# Point mutations in an antibody Fv against a DUF2218 protein

The starting design is a 226-residue antibody Fv, modelled on a largely helical face of a DUF2218 domain-containing protein from Phenylobacterium sp. Nothing is measured in a lab: every structure and effect is computed. Residues are numbered sequentially along each chain.

Target: MRSSSTIVTDHSHLYMAQLCHHFVDGAVAVLRDREGRIAFEAGEVYLRSSPVTLMILAQAPEPEALSVLEQTVEDQLRRLAEREPDLDVEWRRAPQPVDARP

Starting design: VH: EVQLVESGGGLVQPGGSLRLSCAASGLTLSYYIMSWVRQAPGKGLEWVSVFYYGGRTYNADSVKGRFTISRDNSKNTLYLQMNSLRAEDTAVYYCARQLNFQAMDVWGQGTTVTVSS VL: DIQMTQSPSSLSASVGDRVTITCRASQSIGTDLNWYQQKPGKAPKLLIYAASSLASGVPSRFSGSGSGTDFTLTISSLQPEDFAIYYCQEDYSGSNTFTFGPGTKVDIK

Here is the predicted structure of the unmutated complex.
């Protein structure tokens, strides 16, 4: 299962770096150029920064796990972005691929 | 019907050890941050220890070096190993799930630890 | 370390009263503040998280406000089931602690 959010901000790279740094000791986090990846027990989170957006993709095996990833990353982003309390963090879930079904 | 159930409390002498358990049902414990919180008789709540993402753990200064939080994912169970117990460790011990901005949104019923000679 | 205080330590009120409880942090914690209710012999129950967000299943007569160091829990019209002890708690992202305030007891007048 996958879920994505595109956040409009000109602090995108800073927030991505801070997210990866925050989770590095508790999860396997990799920060490279304008991309980041965080591996949680519930699944994986991929990040990409541009000058004006932060793109986040969460992947998890099931709905409980996906919801935990969405909330965990969103909550930490909102703590980091205290000076932008009105950031629009909207999650959009992708439909399940048909080839994953018997 | 998310539920946390603590066990393993009892009466122990100063310097003794106990291991508390927190069995989870209706949730996959390894997806969440988990804490132990205690309450001495007639006193307020005191945070004790947290099992954080990726197995990182943090302890309150009052229990650092004596208590160890751990998790067994195959049993969906959280533990608190308490060593070198003191009279001031006498309390009801709760386990709690943290979600919603790391708030403790699910609590067990508690298990009582009494440290007395 | 972050230290939490609450005021008053106890209060008496009648059913239907507006009740206000305050919490103060020793340093700025943004909105990283939660409120819990505890009745005798029971586990605590989450009421408010992130200073002002109402937890699931909590009646709308409960509200939270504040940021920085000063926070308020308000019960707009006290009900018989609201007589309890109320705790604030920091979960400030700059620390790895979850410090509770000392509690405020709300009694029937």
């Amino acid at each position: 299962m996958r879920s994505s959010s595109t956040i409009v901000t000109d602090h995108s790279h800073l927030y991505m770096a801070q997210l990866c740094h925050h989770f590095v000791d508790g999860a396997v986090a990799v920060l490279r150029d304008r991309e980041g990846r965080i591996a949680f027990e519930a699944g994986e989170v991929y990040l990409r920064s541009s000058p004006v957006t932060l793109m986040i993709l969460a992947q998890a095996p099931e709905p409980e796990a996906l919801s935990v990833l969405e909330q965990t990353v969103e909550d930490q982003l909102r703590r980091l972005a205290e000076r932008e309390p009105d950031l629009d963090v909207e999650w959009r879930r992708a439909p399940q691929p048909v080839d994953a079904r018997p | 019907e998310v539920q946390l159930v603590e066990s393993g409390g009892g009466l122990v002498q100063p310097g003794g050890s106990l291991r508390l358990s927190c069995a989870a049902s209706g949730l996959t414990l390894s997806y969440y941050i988990m804490s132990w919180v205690r309450q001495a008789p007639g006193k307020g709540l005191e945070w004790v220890s947290v099992f954080y993402y990726g197995g990182r753990t943090y302890n309150a200064d009052s229990v650092k070096g004596r208590f160890t939080i751990s998790r067994d994912n195959s049993k969906n169970t959280l533990y608190l190993q308490m060593n070198s117990l003191r009279a001031e460790d006498t309390a009801v011990y709760y386990c709690a799930r943290q979600l919603n901005f790391q708030a403790m949104d699910v609590w067990g019923q508690g298990t009582t630890v009494t440290v007395s000679s | 370390d972050i230290q939490m205080t609450q005021s008053p330590s106890s209060l008496s009120a009648s059913v239907g009263d507006r009740v206000t409880i305050t919490c103060r942090a020793s340093q700025s914690i943004g909105t990283d503040l939660n409120w819990y209710q505890q009745k005798p012999g029971k586990a605590p129950k989450l009421l408010i998280y992130a200073a002002s967000s109402l937890a699931s299943g909590v009646p709308s007569r409960f509200s939270g406000s504040g940021s920085g160091t000063d926070f308020t829990l308000t019960i707009s019209s006290l009900q018989p089931e609201d007589f309890a002890i109320y705790y604030c708690q920091e979960d400030y992202s700059g620390s790895n602690t979850f410090t509770f305030g000392p509690g405020t007891k709300v009694d029937i007048k």

The heavy chain supplies most of the interface. In CDR-H1, Thr28 and Tyr32 hydrogen-bond to target Glu64, while Tyr31 lies across the surrounding surface. Heavy-chain Tyr53 and Gly54 meet the target around Gly26, and heavy-chain Arg56 and Arg71 form salt bridges with target Asp25 and Glu41, respectively. CDR-H3 follows the target helix from Gln71 to Arg79, where light-chain Asp32 and Asp91 both pair with the arginine.

## 1. Light-chain S93G

The S93G mutant is predicted to be affinity-lowering relative to the starting design. Light-chain Ser93, in CDR-L3, only grazes target Arg79, yet the glycine mutant cannot be placed reliably on the target. So faint a contact explains little, though glycine may loosen the loop. Serine stays.

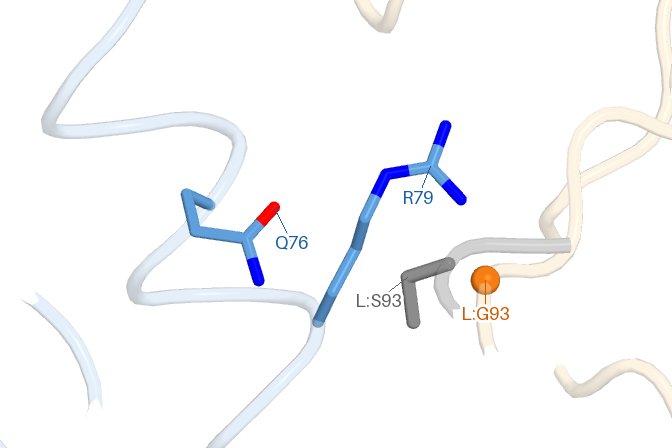
Light-chain S93G beside target Gln76 and Arg79, with the old side chain gray, the new one orange and target residues blue. Here and below, any dashes link polar atoms that lie close in one sampled model; only those that persist from model to model count as bonds in the text.

## 2. Heavy-chain T28P

T28P is expected to render the binder far less potent at binding the target. Heavy-chain Thr28 hydrogen-bonds to target Glu64 through both backbone and side chain, whereas the mutant has no well-defined binding mode. Proline lacks a backbone NH and restricts loop shape, either of which could disrupt this pairing. The mutation is dropped.

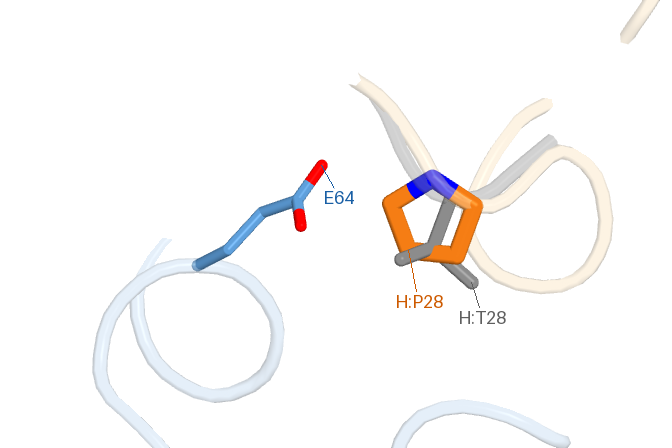
Heavy-chain T28P laid onto the earlier design's pose, next to target Glu64.

## 3. Heavy-chain Y31R

Modelling of Y31R gives severely impaired binding. Heavy-chain Tyr31 rests against target Ala42, Glu62, Glu64, Ala65 and Val68, and hydrogen-bonds to Glu62. With arginine, the Fv's placement becomes uncertain. A positive charge suits the nearby glutamates in principle, but probably cannot replace a flat ring covering small nonpolar residues. Tyrosine is retained.

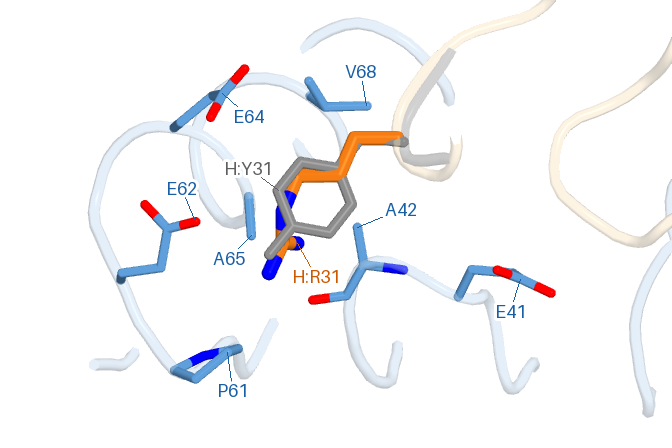
Heavy-chain Y31R superimposed on the earlier pose, with target residues including Ala42, Glu62, Glu64 and Val68.

## 4. Heavy-chain R56D

The prediction classes R56D as strongly affinity-lowering. Heavy-chain Arg56, in CDR-H2, lies against target Asp25 and forms a salt bridge with it. No convincing complex emerges with aspartate, plausibly because it is too short to keep the contact and brings like charges together. Arginine stays.

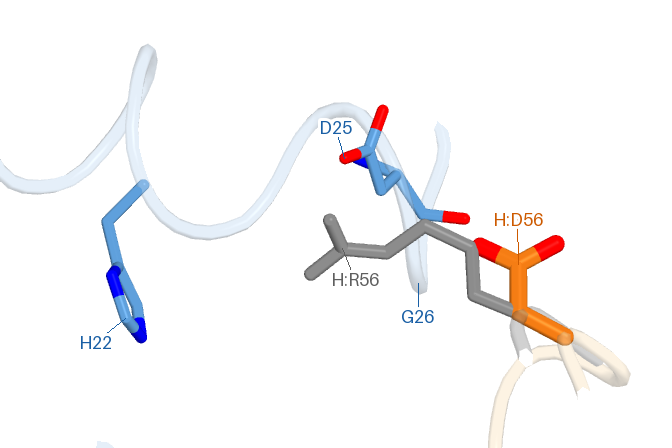
Heavy-chain R56D near target His22, Asp25 and Gly26.

## 5. Heavy-chain T28I

T28I leaves the binder much weaker in predicted binding and is discarded. Isoleucine lacks the hydroxyl that heavy-chain Thr28 offers target Glu64, and the mutant finds no dependable orientation. Because its backbone can still donate a hydrogen bond, the trouble may be a bulky, branched hydrophobic group beside a carboxylate.

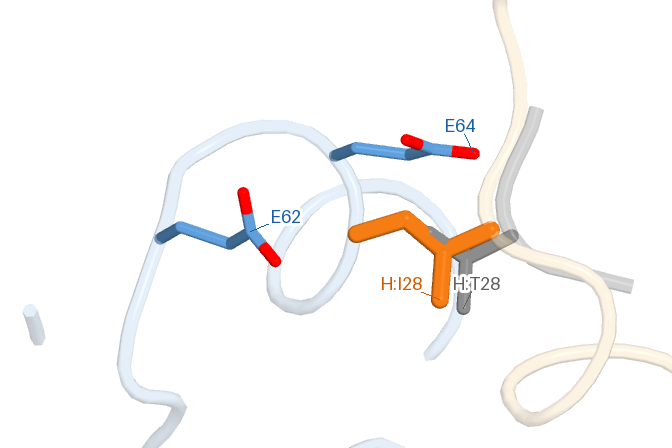
Heavy-chain T28I with target Glu62 and Glu64.

## 6. Heavy-chain R56Y

The computed result for R56Y is greatly impaired binding. Tyrosine cannot reproduce the salt bridge from heavy-chain Arg56 to target Asp25, and the complex becomes poorly defined. Together with R56D, this suggests that bulk is insufficient and that the site prefers a flexible, positive side chain. The starting design stands.

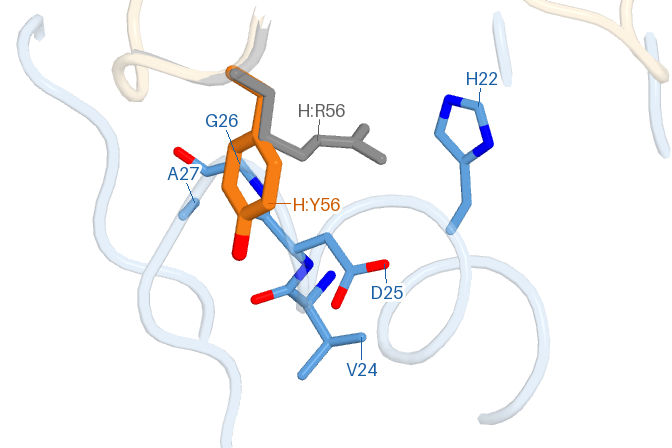
Heavy-chain R56Y overlaid on the earlier pose, near target His22, Val24, Asp25, Gly26 and Ala27.

## 7. Heavy-chain Y32W

The Y32W mutant is modelled as sharply affinity-lowering. Heavy-chain Tyr32 hydrogen-bonds to target Glu64 and nestles against Glu64 and Val68. Tryptophan yields no trustworthy arrangement. It remains aromatic, but its larger ring and differently placed donor probably fit this spot poorly, so tyrosine is kept.

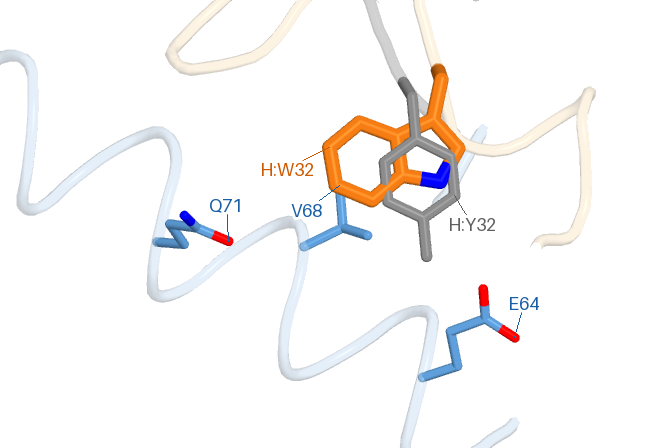
Heavy-chain Y32W alongside target Glu64, Val68 and Gln71.

## 8. Light-chain G30K

G30K is predicted to render the binder more potent at binding the target. Light-chain Gly30, in CDR-L1, has no consistent target contact, while lysine just reaches target Glu82. Attraction between their opposite charges is a plausible source of the gain, which comes despite the loss of the hydrogen bond from heavy-chain Asn100 to target Gln71. This mutant becomes the best design so far, and G30K is carried forward.

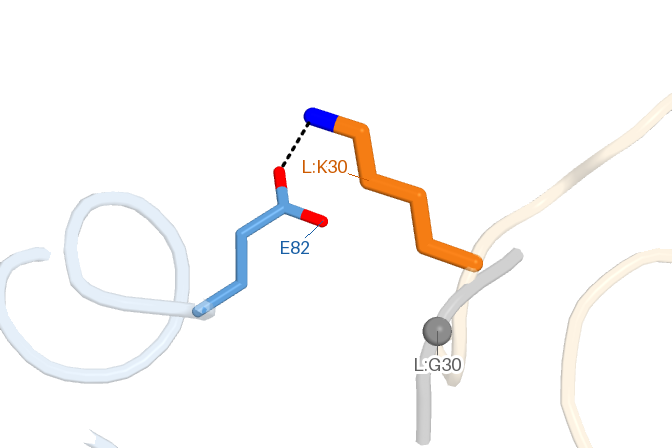
Light-chain G30K and target Glu82.

## 9. Light-chain T97R

For T97R, the model indicates much poorer binding than for the best design so far. Neither threonine nor arginine at this CDR-L3 position touches the target consistently, so contacts do not explain the result. An indirect effect on loop shape is possible. Threonine stays.

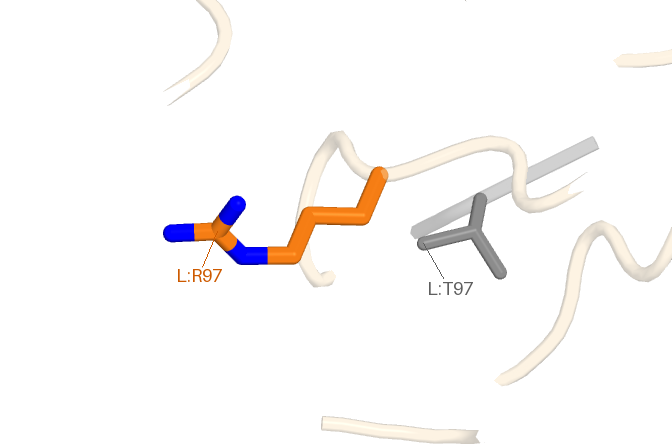
Light-chain T97R, with no target residue close enough to be drawn.

## 10. Heavy-chain F101Y

F101Y is predicted to be roughly affinity-preserving. Like heavy-chain Phe101, the tyrosine lies against target Asp75, Arg78 and Arg79 and makes backbone hydrogen bonds to Asp75 and Arg79. The added hydroxyl appears to be tolerated without finding a partner. The mutation is not adopted.

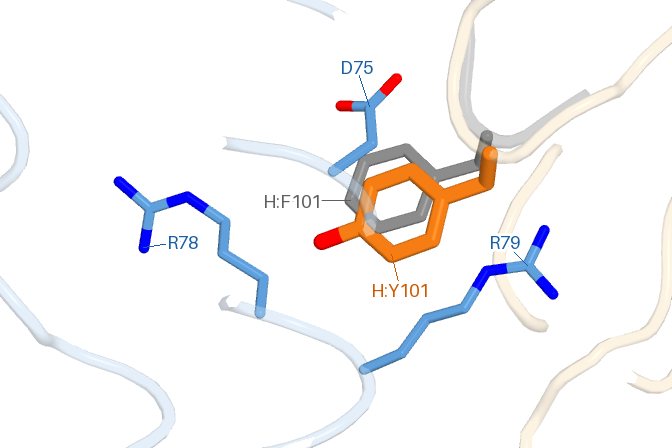
Heavy-chain F101Y beside target Asp75, Arg78 and Arg79.

## 11. Heavy-chain G54I

G54I is expected to make the Fv a far weaker binder. Heavy-chain Gly54 shares a backbone hydrogen bond with target Gly26 in the starting design, but has no persistent contact in the best design so far. The isoleucine mutant lacks a clear binding mode, perhaps because this part of CDR-H2 needs glycine's flexibility or small size. Glycine remains.

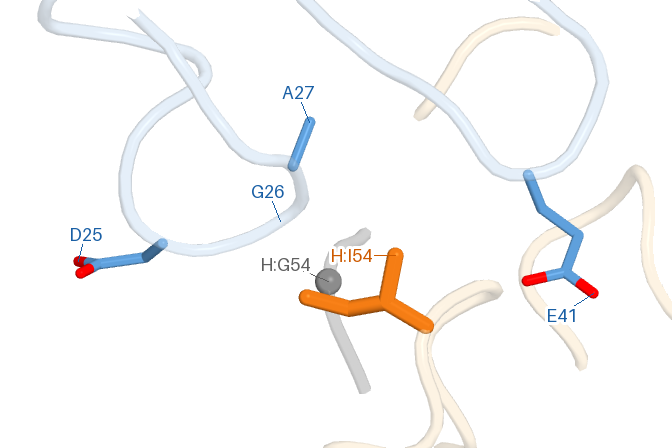
Heavy-chain G54I near target Asp25, Gly26, Ala27 and Glu41.

## 12. Heavy-chain T28K

Modelling of T28K gives essentially unaltered binding. Lysine keeps the backbone hydrogen bond to target Glu64 and loses the side-chain one. Set beside T28P and T28I, this suggests that the hydroxyl is replaceable if the backbone bond survives and the side chain suits acidic surroundings. With no gain, threonine is retained.

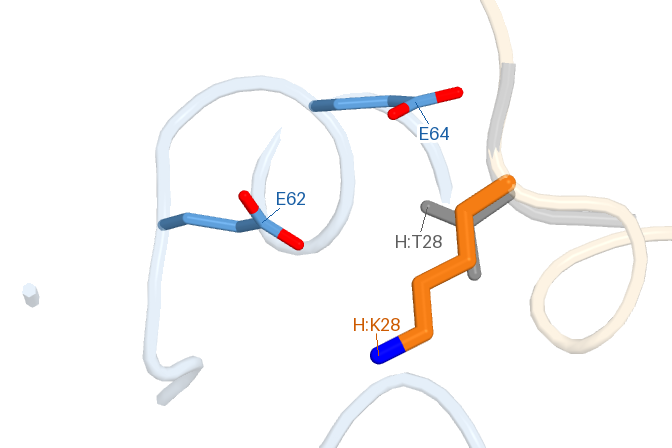
Heavy-chain T28K with target Glu62 and Glu64.

## 13. Heavy-chain L27R

The L27R mutant is computed to be strongly affinity-lowering. Heavy-chain Leu27 only brushes target Glu64, yet arginine leaves the Fv without a settled position. Direct contact hardly accounts for this, but leucine may support CDR-H1 from within, a role ill suited to a charged residue. The mutation is dropped.

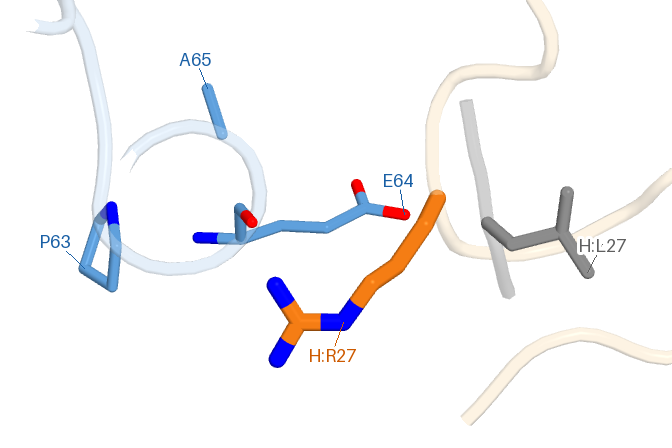
Heavy-chain L27R laid onto the earlier pose, near target Pro63, Glu64 and Ala65.

## 14. Heavy-chain Y32R

Y32R renders the binder far less potent in predicted binding. The contacts of heavy-chain Tyr32 with target Glu64 and Val68 give way to an uncertain complex, even though arginine could in principle pair with glutamate. As tryptophan also fares badly, the site seems to need tyrosine's particular combination of ring and hydroxyl. Tyrosine stays.

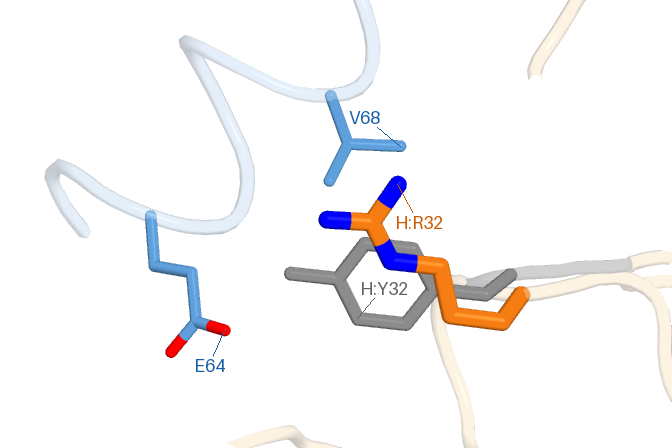
Heavy-chain Y32R beside target Glu64 and Val68.

## 15. Heavy-chain N100R

The computed result for N100R is improved binding. In the best design so far, heavy-chain Asn100 only skims target Gln71 and Asp75. Arginine lies against both and forms a salt bridge with Asp75, while neighboring heavy-chain Leu99 gains contact with target Val68. Greater reach and a complementary charge probably seat CDR-H3 more snugly on the helix. N100R is carried forward alongside light-chain G30K.

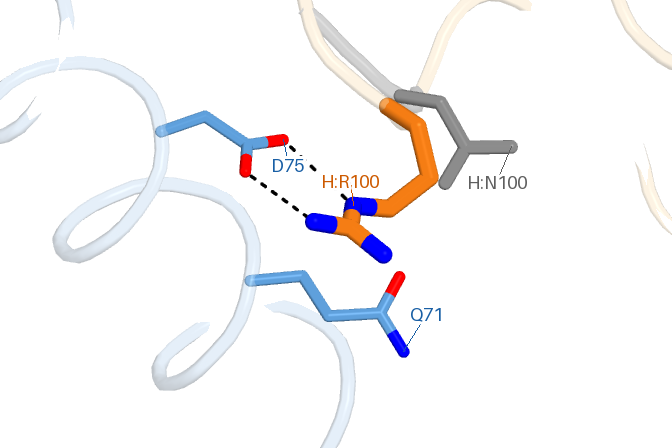
Heavy-chain N100R with target Gln71 and Asp75.

## 16. Heavy-chain Y53F

Against this double mutant, Y53F is modelled as approximately affinity-preserving. Heavy-chain Tyr53 rests on target Phe23 and Gly26, whereas phenylalanine meets target Gly26, Phe40 and Thr72. The exchange of neighbors appears even, suggesting that the hydroxyl is dispensable. The mutation is not taken up.

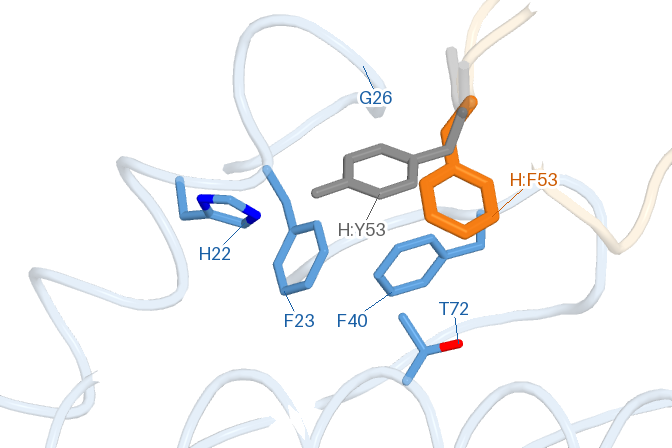
Heavy-chain Y53F among target His22, Phe23, Gly26, Phe40 and Thr72.

## 17. Heavy-chain F101L

F101L is predicted to leave the binder less potent at binding the target. Leucine still touches target Asp75 and Arg79, but loses the backbone hydrogen bonds to them and the contact with target Arg78. Elsewhere, heavy-chain Tyr31 parts from target Glu41, and heavy-chain Leu99 from target Val68. A salt bridge between light-chain Lys30 and target Glu82, present in the best design so far, also disappears. Since tyrosine is tolerated here, an aromatic ring may help position the wider interface. Phenylalanine is kept.

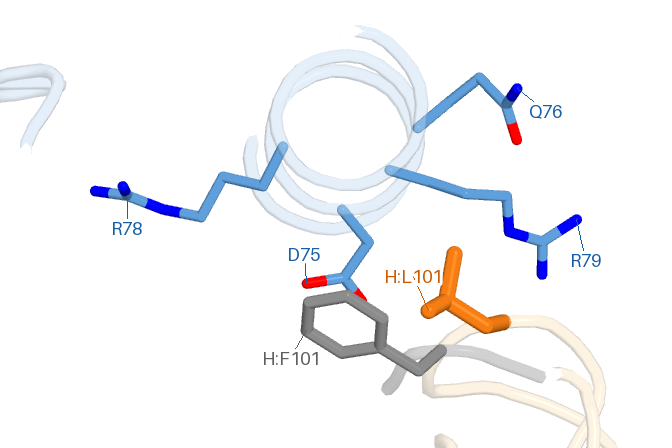
Heavy-chain F101L beside target Asp75, Gln76, Arg78 and Arg79.

## The resulting design

The best design overall is light-chain G30K + heavy-chain N100R. Its predicted binding is far better than that of the starting design, and its interface is modelled with moderate confidence.

Final design: VH: EVQLVESGGGLVQPGGSLRLSCAASGLTLSYYIMSWVRQAPGKGLEWVSVFYYGGRTYNADSVKGRFTISRDNSKNTLYLQMNSLRAEDTAVYYCARQLRFQAMDVWGQGTTVTVSS VL: DIQMTQSPSSLSASVGDRVTITCRASQSIKTDLNWYQQKPGKAPKLLIYAASSLASGVPSRFSGSGSGTDFTLTISSLQPEDFAIYYCQEDYSGSNTFTFGPGTKVDIK

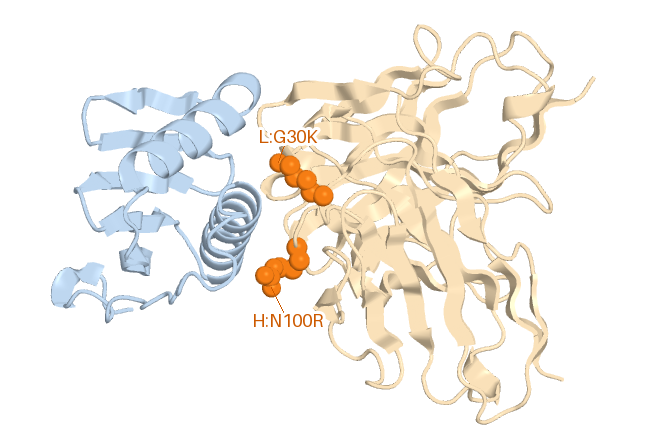
The whole final complex, with the target pale blue, the binder pale orange, and the side chains of light-chain Lys30 and heavy-chain Arg100 as orange spheres.

## What the target wants from a binder

The predictions favor charges matched to individual target residues. Long, positive side chains suit heavy-chain position 100, facing target Asp75, and light-chain position 30, facing target Glu82. Arginine is also preferred at heavy-chain 56, although in the final design it touches target Asp25 without a salt bridge. Heavy-chain Arg71 pairs with target Glu41, and light-chain Asp32 and Asp91 with target Arg79, but no mutant tests these pairs.

They also favor aromatic rings at the main heavy-chain contacts: tyrosine at 31 and 32, over target Glu64 and Val68, and either phenylalanine or tyrosine at 53 and 101. Heavy-chain 28 accepts threonine or lysine, both of which preserve the backbone hydrogen bond to target Glu64.

The predictions argue against adding positive charge indiscriminately, since arginine is very costly at heavy-chain 27, 31 and 32 and at light-chain 97. In the heavy chain, they also disfavor proline or isoleucine at 28, tryptophan at 32, aspartate or tyrosine at 56, and leucine at 101. Finally, sparse contact does not make a position free to change: heavy-chain Leu27 and Gly54 and light-chain Ser93 and Thr97 each give better predicted binding than the replacement tried.